The target is General stress protein 13 from Spiroplasma.

Target sequence: MYDKNNKIIVKITNITPYGAFCRAERADGLIHISEVSDYFVKDIKDFFDIGDEIEVDVLDFNIVRKHLKLSYKNCHPELLKNDDKEIQEIKTAFQNLNKKQNKTDNIENINKINENE

Starting nanobody, numbered sequentially rather than by an antibody scheme: EVQLVESGGGLVEAGGSLRLSCVASGLFSDLRIMAWFRQVPGQEREFVSHIYWKVGPAYYADSVKGRFTISRDNAKNAMYLQMNELKPDDTAVYYCAAVQRNAARFTSPENYDFWGQGTQVTVSS

In silico complex, binder last:
């Protein structure tokens, strides 16, 4: 349902200094402040308000707790520094090819490399 | 509410440059994203570029990347599009757009609440 590297729409439910809480159709989630932008984030409210419906990338989904770890910056290459931007562009290209071929395995391997940073 | 006025369009030879301006008035302190779109008659509006109004980063359509530069001057409530190495395919009416909240898909015209009247750019071969 919420596979890693899928892009989903979520609704912002609360904003704290360390992240933005979100609601998806069947799960709650968090966009940690480090996943808002690779550049300095003075205030998360410069990016979101409560009630905004935004596109995010799934970093992880805990099936038991139904809790998502989410990334805003991965959907917005302008918010990524050069190395992360290139990695995300590669992941997006593989995801598009896999959707045409109904495969996602290559995307998961690239994501594991990106997450070790 | 927010009113947008474009200027700077005109006729230019292929390879030339133009600079478009968009001046915002009204409740501009709440703007999140401003964008440029363009439209050829009989086609849907095409995304060109957007900029996060408060924080600054910009994004470009692949067709204009490296040739166009979006910028902003928050003190003047103005957004600019510097268009270099213009091609006949860049011929269109260029629209300024804005939204006060983050939108799900910045490249989709339906996510923008405020629009200018457009400025014609014509690139001759």

All structures and binding effects here are model predictions, and experiments might tell a different story.

## Round 1: Val55 to Asp

Changing Val55 to Asp in the nanobody's CDR2 loop is predicted to impair binding. Valine packs against the target's Asp46 and Phe47, while the mutant yields no reliable pose. A negative charge is probably a poor neighbor for both an acid and an aromatic ring. The starting design remains the current lead.

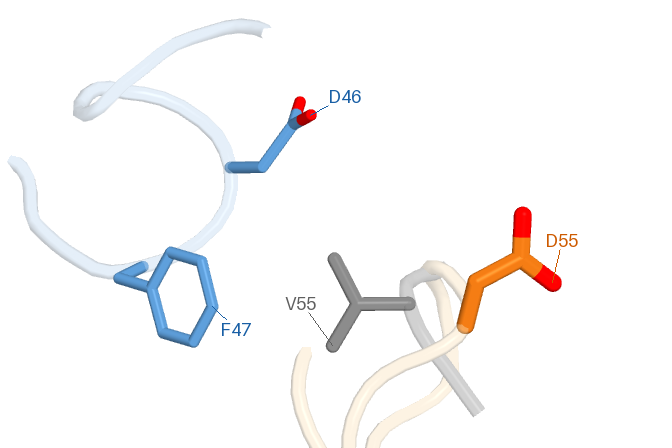
Val55 to Asp, overlaid on the earlier pose near target Asp46 and Phe47, with the old side chain gray, the new one orange and target residues blue. Throughout, dashed lines are the polar contacts of just the one model drawn; some don't hold up in repeat predictions, and the text doesn't count them.

## Round 2: Ala58 to Pro

Ala58 to Pro, also in CDR2, is disfavored by the calculation. Alanine only grazes the target's Glu78, and the model cannot place the mutant with confidence. So slight a contact explains little, though proline may distort the backbone between the binder's Pro57 and Tyr59, which both rest on the target. Alanine stays.

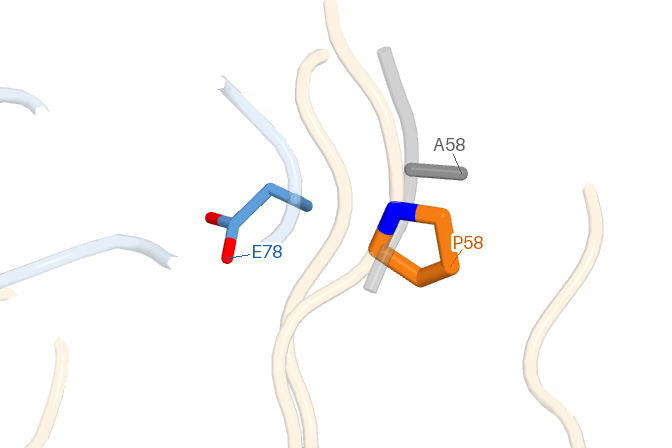
Ala58 to Pro, beside target Glu78.

## Round 3: Asn102 to Gly

In CDR3, Asn102 to Gly is predicted to improve binding. Asparagine hydrogen bonds to the target's Tyr72 and the backbone of Phe47, and packs against Asp52, Ile54 and Tyr72. Glycine trades all this for a hydrogen bond from its own backbone to Asp52.

Fewer contacts can evidently make a better design. Without a side chain, the loop may settle closer to the target or bend more comfortably. Gly102 joins the current lead.

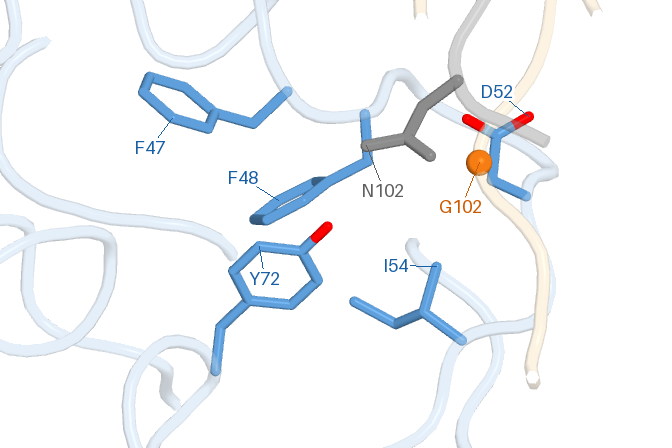
Asn102 to Gly, with target Phe47, Phe48, Asp52, Ile54 and Tyr72.

## Round 4: Gly102 to Arg

At the same position, Gly102 to Arg comes out behind in the prediction. Where glycine bonds to the target's Asp52 through its backbone, arginine leaves the binding pose uncertain. A positive charge looks suitable near that acid, but there may be no room for so long a side chain. Glycine is kept.

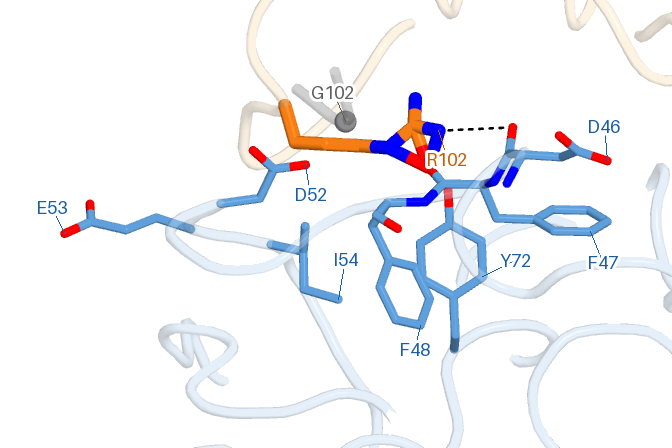
Gly102 to Arg, among target residues including Phe47, Asp52, Ile54 and Tyr72.

## Round 5: Arg105 to Pro

Arg105 to Pro in CDR3 is predicted to diminish binding sharply. Arginine forms a salt bridge with the target's Glu55, and the mutant has no dependable pose. Proline removes the charge, but it also removes a backbone NH and restricts the loop's shape, so the salt bridge need not be the explanation. The current lead stands.

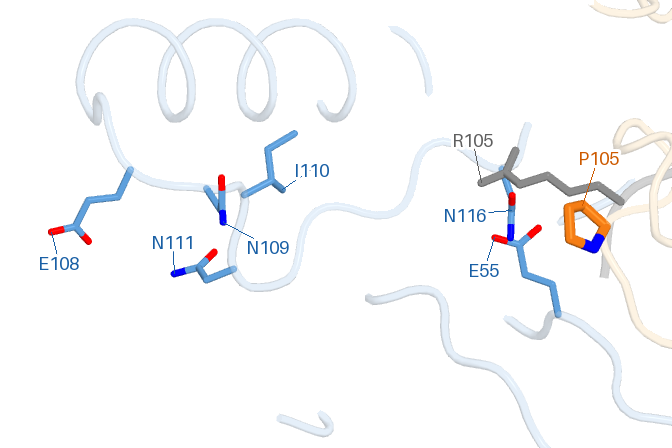
Arg105 to Pro, with target Glu55 and residues near the target's C-terminus.

## Round 6: Ala104 to Tyr

The calculation disfavors Ala104 to Tyr, one position earlier in CDR3. Alanine lightly brushes the target's Ile9, Glu53, Ile54 and Glu55. Tyrosine packs properly against Ile9, Ile54 and Glu55, but elsewhere the binder's Arg32 loses its hydrogen bond to the backbone of target Lys45.

The large ring may gain its local packing by nudging the rest of the interface out of position. The mutation is dropped.

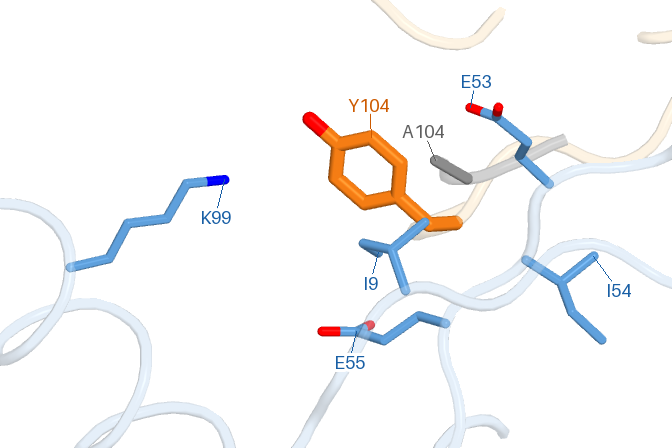
Ala104 to Tyr, next to target Ile9, Glu53, Ile54 and Glu55.

## Round 7: Gly102 to Tyr

Gly102 to Tyr is predicted to impair binding. Glycine's backbone bond to the target's Asp52 gives way to a complex the model cannot settle on. Asparagine, arginine and tyrosine differ widely in chemistry, yet all trail glycine, which suggests that space or backbone freedom matters most here. Gly102 stays.

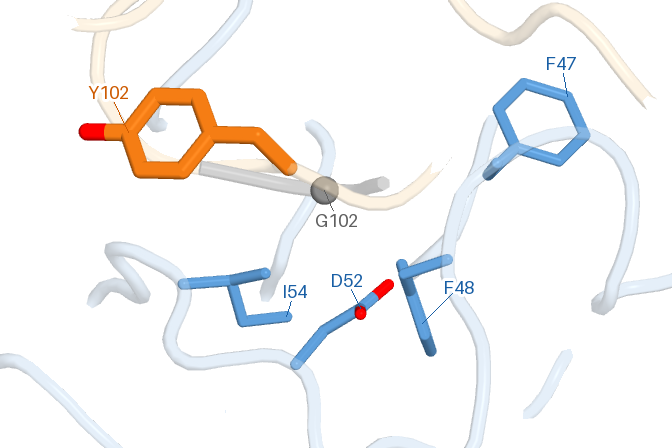
Gly102 to Tyr, overlaid on the earlier pose with target Phe47, Phe48, Asp52 and Ile54.

## Round 8: Ala58 to Thr and Ala104 to Asp

Together, Ala58 to Thr in CDR2 and Ala104 to Asp in CDR3 come out behind in the prediction. Both alanines touch the target only lightly, the first at Glu78 and the second around Ile9 and Glu53 to Glu55. No trustworthy pose emerges for the pair.

Asp104 could be repelled by the nearby glutamates, but its effect cannot be separated from that of Thr58. Neither is carried forward.

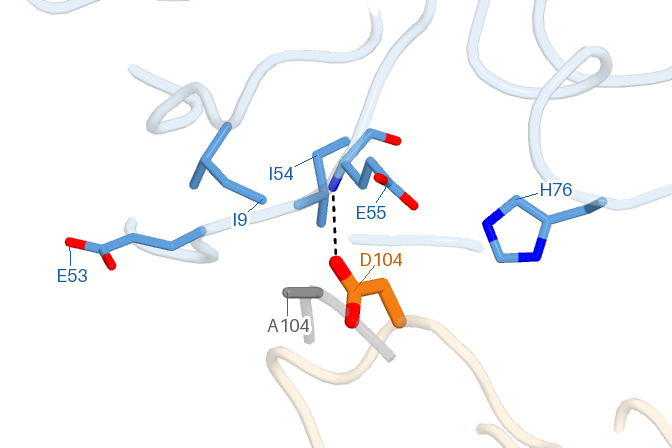
Ala104 to Asp, with target Ile9, Glu53, Ile54, Glu55 and His76.

## Round 9: Ala104 to Gly

Ala104 to Gly is strongly disfavored by the calculation. Alanine's faint contacts with the target's Ile9 and Glu53 to Glu55 hardly account for so large a drop, and the mutant offers no convincing pose to inspect. Glycine may make this stretch of CDR3 too flexible, even though it suits position 102. The current lead is unchanged.

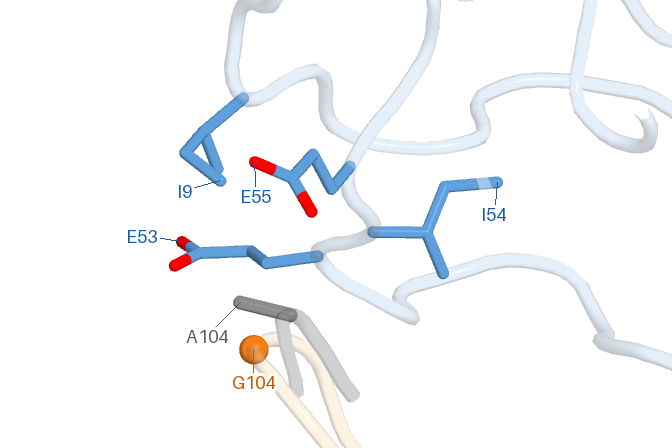
Ala104 to Gly, overlaid on the earlier pose near target Ile9, Glu53, Ile54 and Glu55.

## Round 10: Arg32 to Tyr

In CDR1, Arg32 to Tyr is predicted to diminish binding greatly. In the current lead, arginine hydrogen bonds to the backbone of the target's Lys45, packs against Phe47 and forms a salt bridge with Asp49. With tyrosine, the model finds no credible pose.

This patch seems to call for a flexible chain with a positive tip, which a rigid, neutral ring cannot supply. Arg32 is retained.

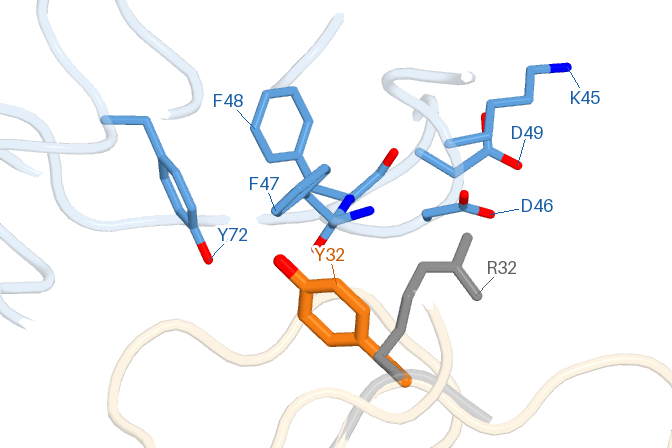
Arg32 to Tyr, overlaid on the earlier pose with target Lys45 through Asp49 and Tyr72.

## Round 11: Tyr52 to Trp

Tyr52 to Trp in CDR2 is predicted to boost binding substantially. Tyrosine packs against the target's Phe47, Tyr72, Glu78 and Leu79, and hydrogen bonds to Tyr72 and His76. Tryptophan keeps the same packing partners and hydrogen bonds to Glu78 instead.

Its broader ring probably fills this largely hydrophobic site more completely, while the ring NH suits the acidic residue alongside. Trp52 becomes part of the current lead.

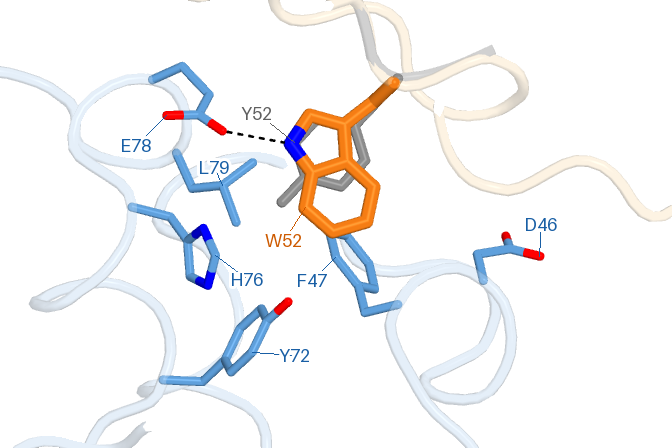
Tyr52 to Trp, with the old binder overlaid on the new pose near target Phe47, Tyr72, His76, Glu78 and Leu79.

## Round 12: His50 to Lys

His50 to Lys, also in CDR2, comes out behind in the prediction. Histidine makes only glancing contact with the target's Glu78 in the current lead, whereas lysine forms a salt bridge with it.

The contacts alone do not explain this result. Possibly the new pair fails to repay the cost of pulling a charged group out of water, especially as the binder's Trp52 already engages Glu78. His50 remains.

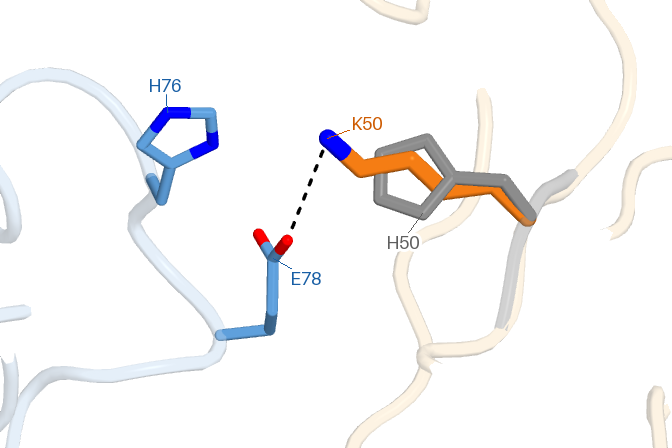
His50 to Lys, with the old binder overlaid on the new pose near target His76 and Glu78.

## Round 13: Arg105 to Tyr

Arg105 to Tyr leaves predicted binding about the same. Arginine's salt bridge with the target's Glu55 is replaced by tyrosine packing against Ile9 and Glu55, apparently an even trade. The charge therefore looks dispensable, which hints that proline's trouble in round 5 lies in the backbone or in leaving this contact unreplaced. The current lead keeps Arg105.

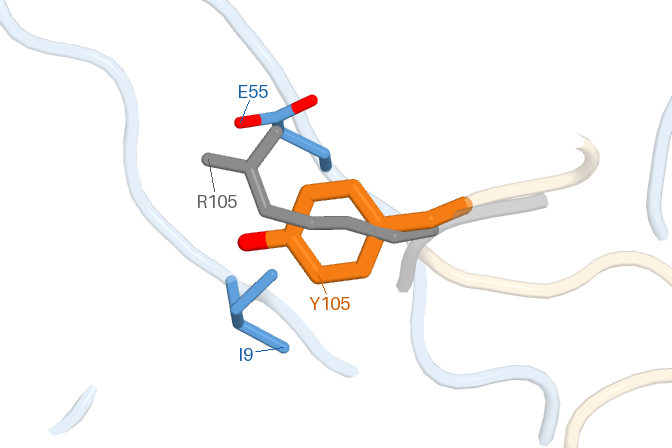
Arg105 to Tyr, beside target Ile9 and Glu55.

## Round 14: Arg32 to Lys and Ala104 to Pro

The combination of Arg32 to Lys in CDR1 and Ala104 to Pro in CDR3 is favored by the calculation, and the pose shifts. Going into this round, Arg32 hydrogen bonds to the backbones of the target's Lys45 and Phe47, packs against Phe47 and Phe48, and pairs with Asp52. Lysine keeps the Lys45 bond, packs along Asp46, Phe47 and Phe48, and makes its salt bridge with Asp49.

Ala104 by now has a backbone hydrogen bond to the backbone of target Glu53. Proline gives this up and packs against Ile9 and Glu53. A compact, stiffening residue would fit the poor predictions for both tyrosine and glycine here, but neither mutation is tested alone, so the credit belongs to the pair. Both enter the current lead.

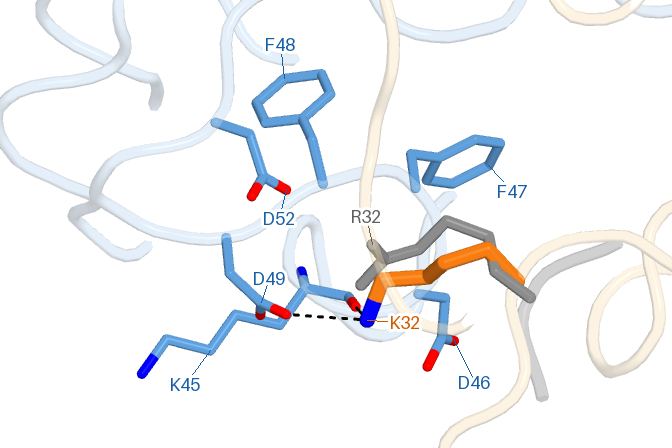
Arg32 to Lys, with target Lys45 through Asp49 and Asp52.

## Round 15: Gly102 to Lys and Arg105 to Tyr

Pairing Gly102 to Lys with Arg105 to Tyr is predicted to impair binding severely. Lysine loses glycine's backbone bond to the target's Asp52 and scarcely reaches that residue. Tyrosine again swaps the Glu55 salt bridge for packing on Ile9 and Glu55. The pose moves, and the binder's His50 gains a hydrogen bond to target Glu78 while its Pro104 loses its packing against Ile9.

Since Tyr105 alone is neutral in round 13, Lys102 is the likelier cause, although the lead has changed since then. Neither mutation is kept.

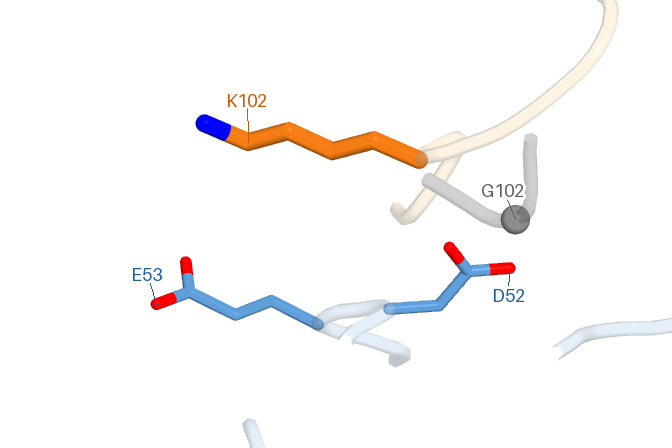
Gly102 to Lys, with the old binder overlaid on the new pose near target Asp52 and Glu53.

## What this target wants

The best design overall comes from round 14 and carries Arg32 to Lys, Tyr52 to Trp, Asn102 to Gly and Ala104 to Pro. It is predicted to bind far better than the starting nanobody, with a confidently modelled interface.

Final sequence: EVQLVESGGGLVEAGGSLRLSCVASGLFSDLKIMAWFRQVPGQEREFVSHIWWKVGPAYYADSVKGRFTISRDNAKNAMYLQMNELKPDDTAVYYCAAVQRGAPRFTSPENYDFWGQGTQVTVSS

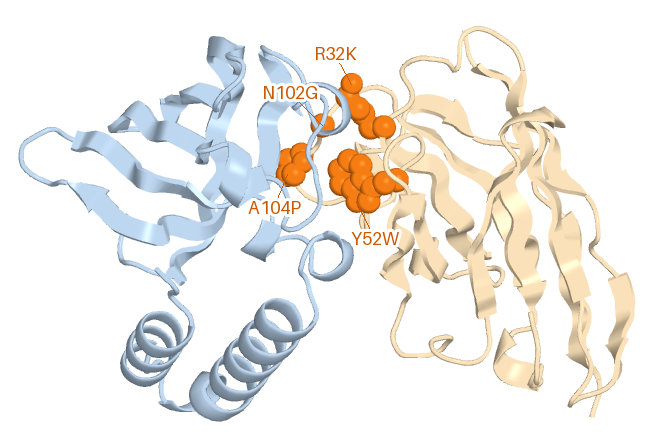
The whole final complex, with the target pale blue, the binder pale orange and side chains that differ from the start as orange spheres.

The predictions favor a large aromatic at binder position 52, ideally tryptophan, against the target's Phe47, Tyr72, Glu78 and Leu79. Around it, the binder's Lys54 rests on target Asp46, Val55 on Asp46 and Phe47, Pro57 and Tyr59 on the helix around Glu78, and Phe106 on His76. Position 32 does best with a flexible, positive side chain that reaches the target's Lys45 backbone and a nearby aspartate.

In CDR3, the calculations prefer glycine at 102, with its backbone bonded to target Asp52, and a compact residue at 104, either alanine or, together with Lys32, proline. Position 105 accepts arginine or tyrosine against target Glu55.

They disfavor the larger residues tried at 102, glycine or tyrosine at 104, proline at 58 or 105, aspartate at 55 and tyrosine at 32. Although this target surface is rich in acids, an extra positive charge is no guarantee: lysine at 50 gains a salt bridge and still lowers predicted binding.